# Fitting an antibody to the helical face of a PAS domain

How does an antibody grip a surface where greasy side chains sit among polar and charged ones? It has to cover the hydrophobic patches while repaying each buried polar group for the water it loses. Our target, a PAS domain-containing protein from Salipaludibacillus neizhouensis, poses this problem along a helix and its neighboring loops and strands.

Here is the target: MDISCKKILKENKNYYQSFYQYNPDAILSFDLAGIILNGNESVENLTGYSIRELRGSRLNSLVIEEIDSNLLHYLLIKAEEGLIENTKVAIRNKSGERVELAIQTAPLFVNDDVIGIYGILKG

And here is our starting antibody Fv: VH: EVQLVQSGAEVKKPGESLKISCQAFGYRFIRYFIEWIRQMPGQGLEWIGLIDPLDSTTNYNENFKGQATLSADKSSSTAYLQWSSLKASDTAMYFCARQDYLDMYSRALLYWGQGTMVTVSS VL: DVVMTQTPLSLPVTPGEPASISCTSGQSVDDEYGRSLLHWYLQKPGQSPKLLIYKISNRFSGVPDRFSGSGSGTDFTLKISRVEAEDVGVYFCSQLKGNKSTFGQGTKLEIK

The predicted pose of the binder on its target:
Amino acid sequence: MDISCKKILKENKNYYQSFYQYNPDAILSFDLAGIILNGNESVENLTGYSIRELRGSRLNSLVIEEIDSNLLHYLLIKAEEGLIENTKVAIRNKSGERVELAIQTAPLFVNDDVIGIYGILKG
Amino acid sequence: EVQLVQSGAEVKKPGESLKISCQAFGYRFIRYFIEWIRQMPGQGLEWIGLIDPLDSTTNYNENFKGQATLSADKSSSTAYLQWSSLKASDTAMYFCARQDYLDMYSRALLYWGQGTMVTVSS
Amino acid sequence: DVVMTQTPLSLPVTPGEPASISCTSGQSVDDEYGRSLLHWYLQKPGQSPKLLIYKISNRFSGVPDRFSGSGSGTDFTLKISRVEAEDVGVYFCSQLKGNKSTFGQGTKLEIK
Repeated sequence: MDISCKKILKENKNYYQSFYQYNPDAILSFDLAGIILNGNESVENLTGYSIRELRGSRLNSLVIEEIDSNLLHYLLIKAEEGLIENTKVAIRNKSGERVELAIQTAPLFVNDDVIGIYGILKG
Repeated sequence: EVQLVQSGAEVKKPGESLKISCQAFGYRFIRYFIEWIRQMPGQGLEWIGLIDPLDSTTNYNENFKGQATLSADKSSSTAYLQWSSLKASDTAMYFCARQDYLDMYSRALLYWGQGTMVTVSS
Repeated sequence: DVVMTQTPLSLPVTPGEPASISCTSGQSVDDEYGRSLLHWYLQKPGQSPKLLIYKISNRFSGVPDRFSGSGSGTDFTLKISRVEAEDVGVYFCSQLKGNKSTFGQGTKLEIK
């Protein structure tokens, strides 16, 4: 592999990391059981929780209205079917404040395998 | 195919406890709520409660709080109903059912277990 | 908890004639978005209940068009335009609100 190819590959990796980490929208990843695996910095800003605090829990634990918790169940089912759905829910952030969120979910691929689900959260 | 298979009929005496199993087949167990309903002989349906198998979150009929306990075992894809201190009036057919989505906002009970007859007599 | 009251509790019907079953709630069954998860189930003899009508008026897949549901607020109705022998069983209304369900007492439909 010549020097030009190595440079392009390296720049592409950094480019993807930048899109994820510094994306203004909050991005969470979930396993196939719907358990939070990871998230970008915007998740912490939006929710007030660190990723360490969120890992191993469900977004449902933050949801204020039970009807919105049922909508999240529906979104997880549809994401596992390869479908993208959008809705709005309300959460309580770490400070106890109500935050209205738009939520979009989709399948998460690693090396062409579906290993989970990711969600894009917009405040 | 989606199927819920319940444990067999039981005969109990007043004051005994009960544990009924409901084993799920043909789908991802943690994805759907399981609801429990009982039907006394010749009578209507009484909702007992529901459980989310993912995190064991429950809601109960207020009339059965302190008597009914719902649990789920993810590793065996099995939901359980426990009932403490049975009375003769607890004689009933006990059903488990999976809550399904018909659309984004519509949920209903589409798949029911075969029922477990529990007879409480002295 | 929401109380659901059905009338009548017993409904003998001559084949080919219409039937009507009423379900009344003690409080509104609408959620905060104005939707009512008001359903009707049929339990045929010796079977588990099966979904018939969901969300007031929507027929579930495979349900004949002689079945219709209507209503709003606290008052709901199931109608069968022409009763057939296979319609024998117990009809239940149900509601789901706040992840809690309740059922009506049931209406036993019989051929006289």

Residues are numbered sequentially along each chain. Every structure and outcome here is a computer prediction, with nothing measured. At each step, a script mutates the best design so far, which we call the current lead.

## 1. Heavy-chain Asp55

We begin by changing heavy-chain aspartate 55 to leucine. The aspartate, in CDR-H2, lies against target Arg58 and forms a salt bridge with it.

With leucine installed, the antibody is predicted to be a far inferior binder. No reliable pose emerges, so we can only infer that the starting interface depends on that charge pair.

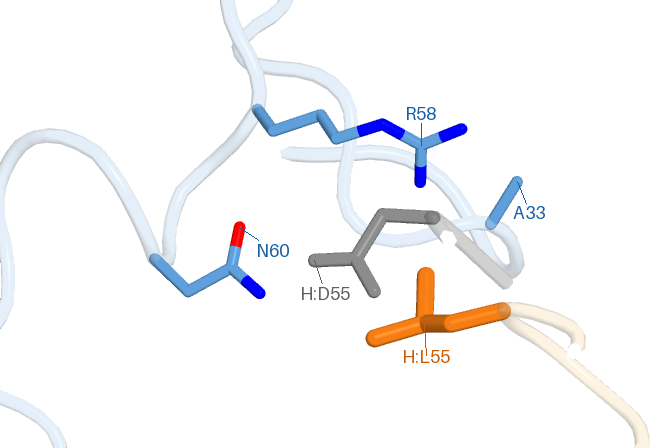
Heavy-chain aspartate 55 to leucine, with the old side chain gray, the new one orange, and target Ala33, Arg58 and Asn60 blue. These views use one predicted model apiece and draw its polar contacts as dashes; the text goes by what most predictions agree on, which may be fewer bonds.

## 2. Heavy-chain Leu54

Next door, we change heavy-chain leucine 54 to phenylalanine. The leucine rests on target Ala33.

The forecast is much looser binding than the current lead, still our starting design. The complex cannot be modelled with confidence; perhaps the ring is too bulky beside this target loop.

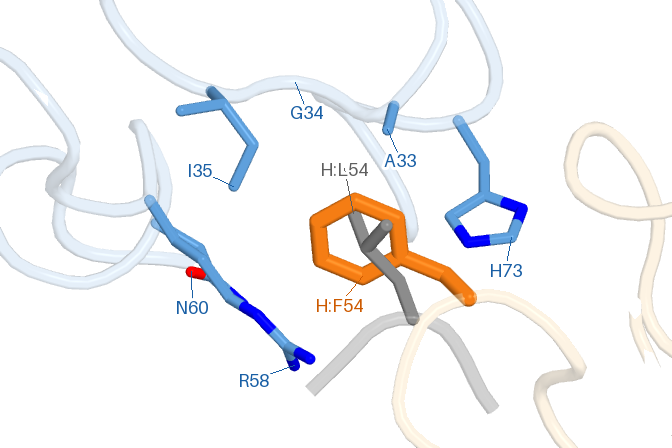
Heavy-chain leucine 54 to phenylalanine, near target Ala33, Arg58 and His73.

## 3. Heavy-chain Phe33 and light-chain Gly98

Now we pair heavy-chain phenylalanine 33 to tyrosine with light-chain glycine 98 to arginine. The CDR-H1 phenylalanine contacts target Asn70 and His73, while the CDR-L3 glycine grazes target Glu66.

The pair is expected to weaken binding. Both mutations add bulk, but without a trustworthy pose or separate tests, we cannot assign blame.

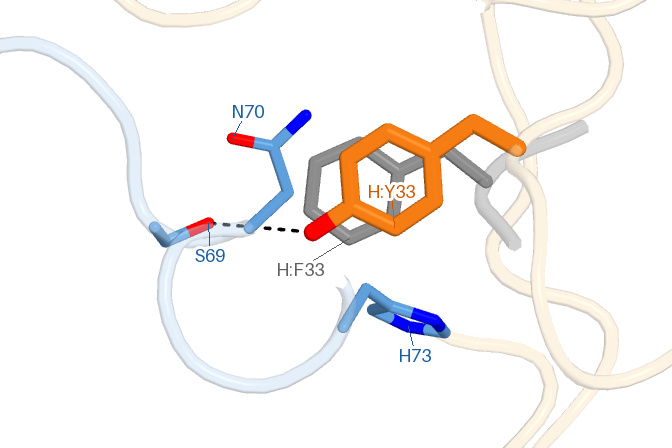
Heavy-chain phenylalanine 33 to tyrosine, near target Ser69, Asn70 and His73.

## 4. Heavy-chain Phe33

We change heavy-chain phenylalanine 33 to glutamine, removing the ring that lies against target Asn70 and His73.

With glutamine in place, we have a predicted superior binder, and it becomes the current lead. The new amide hydrogen-bonds to target Asn70, and heavy-chain Arg28 gains packing against target Glu80. A slimmer, polar side chain probably suits this polar stretch of helix.

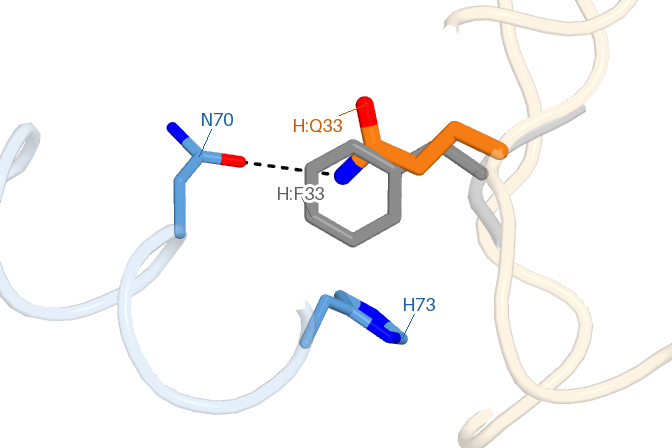
Heavy-chain phenylalanine 33 to glutamine, beside target Asn70 and His73.

## 5. Heavy-chain Asp103

In CDR-H3, we change heavy-chain aspartate 103 to methionine. The aspartate only brushes target Tyr74.

This variant is computed to bind more loosely than the current lead. The methionine finds no lasting partner, and the pose shifts. Heavy-chain Tyr105 gains contacts along the helix, but heavy-chain Met104 leaves target Leu71 and Tyr74, and heavy-chain Tyr101 loses its hydrogen bond to the target Asn70 backbone. The aspartate may matter mainly for loop shape.

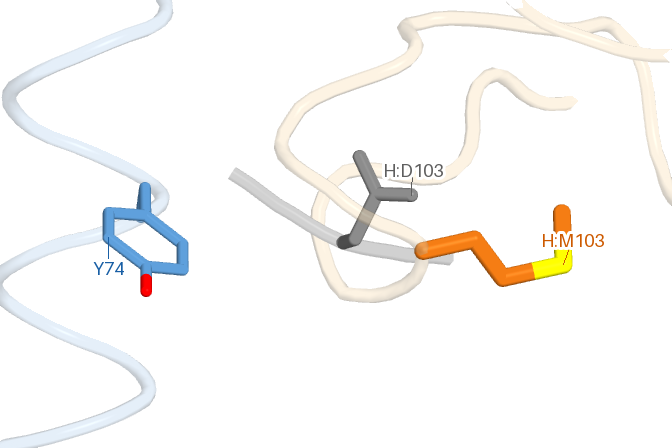
Heavy-chain aspartate 103 to methionine, beside target Tyr74.

## 6. Heavy-chain Gln99 and Met104

This step combines heavy-chain glutamine 99 to valine and methionine 104 to proline, both in CDR-H3. The glutamine has no consistent target contact; the methionine touches target Leu71, Tyr74 and Thr87.

These mutations are expected to improve binding, and both carry forward. The valine makes no steady contact either. The proline still packs against target Tyr74 and Thr87, and its backbone hydrogen-bonds to target Asn70 and the Leu71 backbone. The heavy-chain Asp103 backbone also bonds to target Asn70, and heavy-chain Tyr105 to the target Lys88 backbone.

In exchange, heavy-chain Gln33 and Tyr101 give up their hydrogen bonds to target Asn70, the glutamine settling against target His73. Proline may stiffen the loop into a complementary shape, though the valine could contribute too.

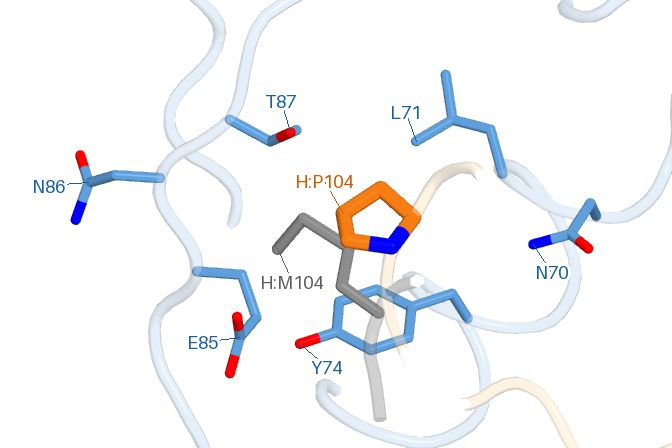
Heavy-chain methionine 104 to proline, near target Asn70, Leu71, Tyr74 and Thr87.

## 7. Heavy-chain Leu54

We change heavy-chain leucine 54 to aspartate. By now the leucine touches both Ala33 and His73 of the target.

With aspartate installed, the modelled binder proves far inferior. The aspartate holds no steady contact, the pose moves, and heavy-chain Gln33 and Asp52 both lose target His73. Taken with the phenylalanine result, this suggests a place for a medium-sized hydrophobic group.

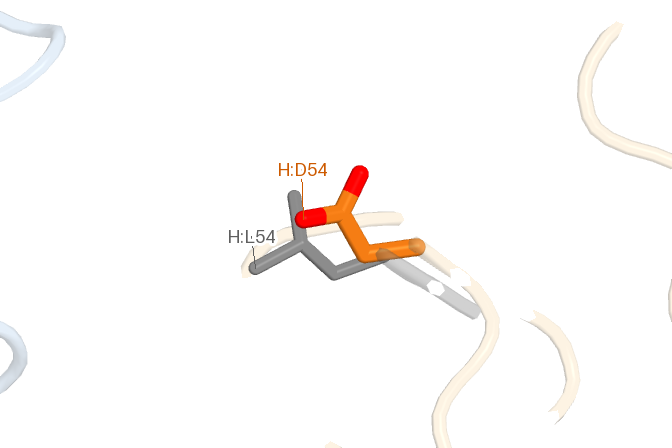
Heavy-chain leucine 54 to aspartate, with the old binder laid onto the new pose and no target residue near enough to draw.

## 8. Heavy-chain Asp55 and light-chain Asp30

Here heavy-chain aspartate 55 to leucine comes with light-chain aspartate 30 to serine. The heavy-chain aspartate now lies against target Arg58 without a salt bridge; the light-chain one, in CDR-L1, has no stable target partner.

The prediction is tighter binding than the current lead, so we keep both. Leucine maintains the packing against target Arg58, and serine makes no lasting contact.

The same leucine fared very badly in step 1. With the salt bridge already gone, it may now cost little and suit the hydrocarbon part of the arginine. We cannot, however, separate its effect from the serine's.

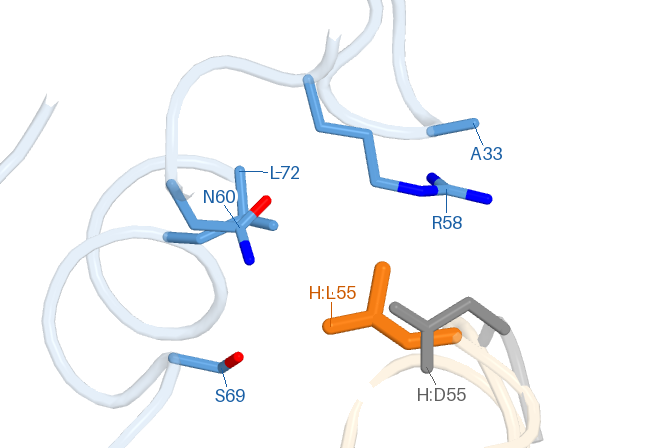
Heavy-chain aspartate 55 to leucine, near target Ala33, Arg58 and Leu72.

## 9. Heavy-chain Leu55 and Pro104

Now come two reversions, heavy-chain leucine 55 to aspartate and proline 104 to methionine. The leucine touches target Arg58; the proline engages target Asn70, Leu71, Tyr74 and Thr87.

Together they are expected to weaken binding greatly. Both positions keep their packing, but the pose shifts and CDR-H3 loses hydrogen bonds to target Asn70, Leu71 and Lys88. Light-chain Asn99 gains a bond to target Asn70, while light-chain Glu32 approaches the like-charged target Glu65. This fits a loop-shaping role for proline without isolating it.

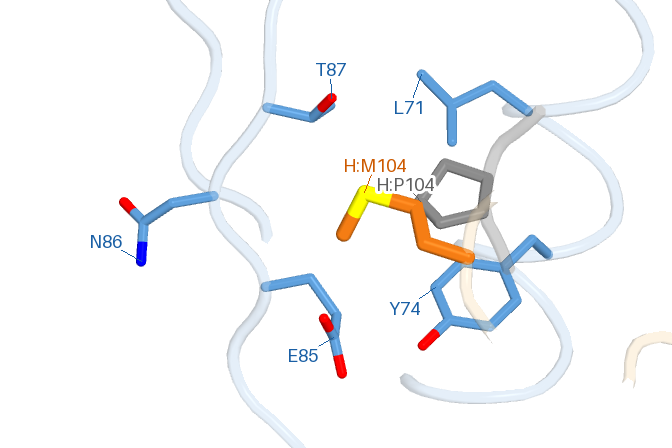
Heavy-chain proline 104 to methionine, with the old binder laid onto the new pose, near target Leu71, Tyr74 and Thr87.

## 10. Heavy-chain Arg31 and light-chain Leu96

We change heavy-chain arginine 31 to lysine and light-chain leucine 96 to tyrosine. The CDR-H1 arginine pairs with target Glu80, lies across target Leu76 and Ile77, and hydrogen-bonds to the target Leu32 backbone. Its own backbone bonds to target His73. The CDR-L3 leucine touches target Ile67.

With both installed, we get a predicted inferior binder. Lysine keeps target Glu80 and His73 but loses the rest. Tyrosine trades target Ile67 for a hydrogen bond to target Asp68. New CDR-H2 contacts with target Ser69 and Leu72 apparently cannot make up for the losses at the two sites.

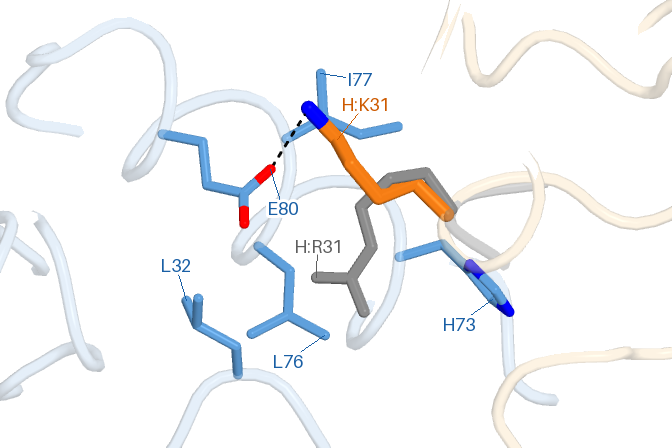
Heavy-chain arginine 31 to lysine, among target Leu32, His73, Leu76, Ile77 and Glu80.

## 11. Heavy-chain Tyr32 and Leu55

Next are heavy-chain tyrosine 32 to asparagine and leucine 55 to tyrosine. The old residues contact target Ile77 and Arg58, respectively.

Computed binding is about on par with the current lead, which stays. The asparagine only skims target His73 and Ile77. The new tyrosine keeps target Arg58, reaches target Leu72 and hydrogen-bonds to the target Ala33 backbone. Light-chain Glu32 also nears the like-charged target Glu66. Gains and losses may cancel.

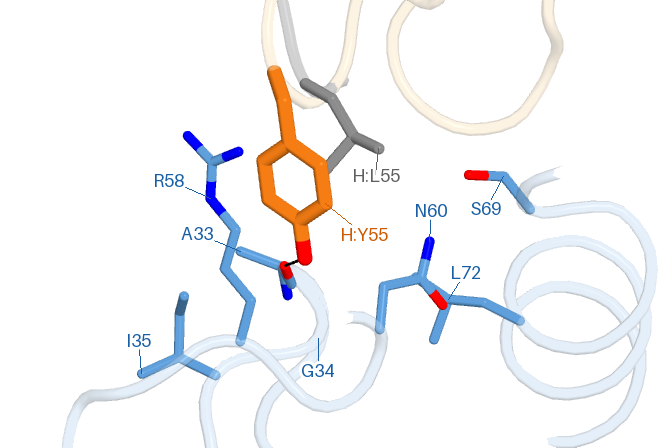
Heavy-chain leucine 55 to tyrosine, near target Ala33, Arg58 and Leu72.

## 12. Heavy-chain Tyr101 and light-chain Glu32

We combine heavy-chain tyrosine 101 to arginine with light-chain glutamate 32 to aspartate. The CDR-H3 tyrosine spans target Asn70, His73, Tyr74 and Ile77; the CDR-L1 glutamate forms a salt bridge with target Arg98.

This combination is expected to weaken binding sharply. The salt bridge survives, but the new arginine misses target His73 and Ile77. It and heavy-chain Gln33 gain hydrogen bonds to target Asn70, while heavy-chain Asp103 and Pro104 lose theirs. The missing ring seems the likelier cause, though neither mutation is tested alone.

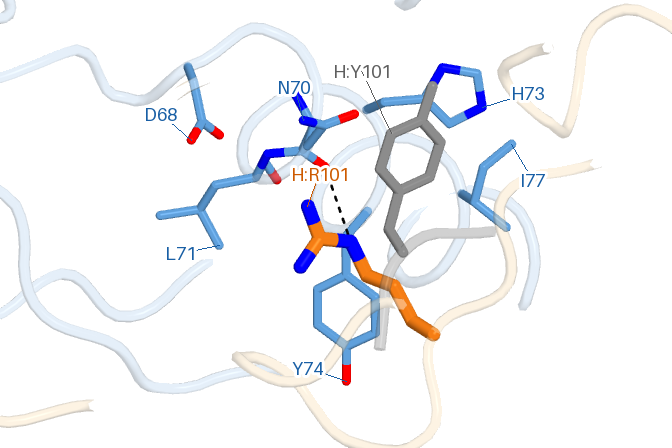
Heavy-chain tyrosine 101 to arginine, beside target Asn70, His73, Tyr74 and Ile77.

## 13. Heavy-chain Tyr32 and Ser106

We change heavy-chain tyrosine 32 to lysine and serine 106 to tyrosine. The old tyrosine rests against target Ile77, and the serine, in CDR-H3, hydrogen-bonds through its backbone to target Asn70.

With these installed, the antibody is predicted to be far inferior, and its pose is uncertain. Charge beside a hydrophobic patch could be responsible, as could crowding in CDR-H3.

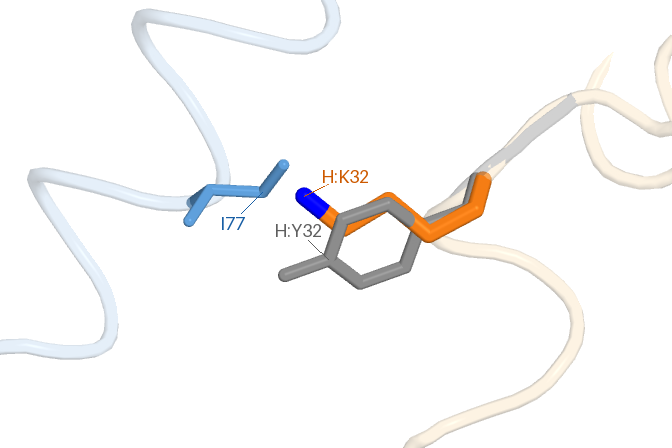
Heavy-chain tyrosine 32 to lysine, with the variant laid onto the earlier design's pose, beside target Ile77.

## 14. Heavy-chain Ser106

Now we change only heavy-chain serine 106 to arginine, where the backbone bonds to target Asn70.

The forecast is looser binding than the current lead. Arginine scarcely reaches target Asn70, and heavy-chain Tyr105 loses its packing against target Lys88, although CDR-H1 gains contacts with target Ser69 and Glu80. A large side chain here probably disturbs how CDR-H3 sits.

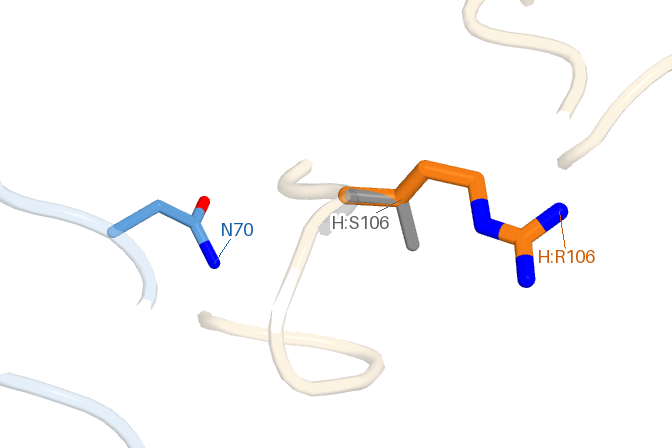
Heavy-chain serine 106 to arginine, beside target Asn70.

## What this target asks of a binder

The best design comes from step 8 and is predicted to bind far better than the start. It carries heavy-chain Gln33, Leu55, Val99 and Pro104, plus light-chain Ser30.

Here is its sequence: VH: EVQLVQSGAEVKKPGESLKISCQAFGYRFIRYQIEWIRQMPGQGLEWIGLIDPLLSTTNYNENFKGQATLSADKSSSTAYLQWSSLKASDTAMYFCARVDYLDPYSRALLYWGQGTMVTVSS VL: DVVMTQTPLSLPVTPGEPASISCTSGQSVSDEYGRSLLHWYLQKPGQSPKLLIYKISNRFSGVPDRFSGSGSGTDFTLKISRVEAEDVGVYFCSQLKGNKSTFGQGTKLEIK

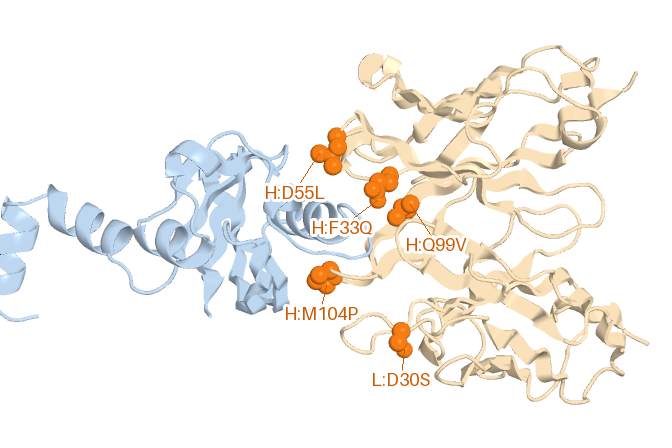
The whole final complex, with the target pale blue, the binder pale orange, and side chains that differ from the start as orange spheres.

Over the target's helix, the predictions favor aromatic rings at heavy-chain positions 101 and 32, and arginine at heavy-chain 31 to combine packing with a salt bridge to target Glu80. Near target His73, they favor glutamine at heavy-chain 33 and leucine at heavy-chain 54. Heavy-chain 55 depends on context: aspartate is favored while it forms a salt bridge with target Arg58, and leucine fits once that bridge is gone.

Around target Asn70, they favor a CDR-H3 that offers backbone hydrogen bonds, here through heavy-chain Asp103, Pro104 and Ser106. The light chain completes the edge, with leucines against target Ile67 and an acidic side chain facing target Arg98.

They disfavor a ring or a negative charge at heavy-chain 54, methionine at heavy-chain 103, bulk at heavy-chain 106, and positive charges in place of the tyrosines covering target Ile77. Preferences drawn from paired mutations are the least certain.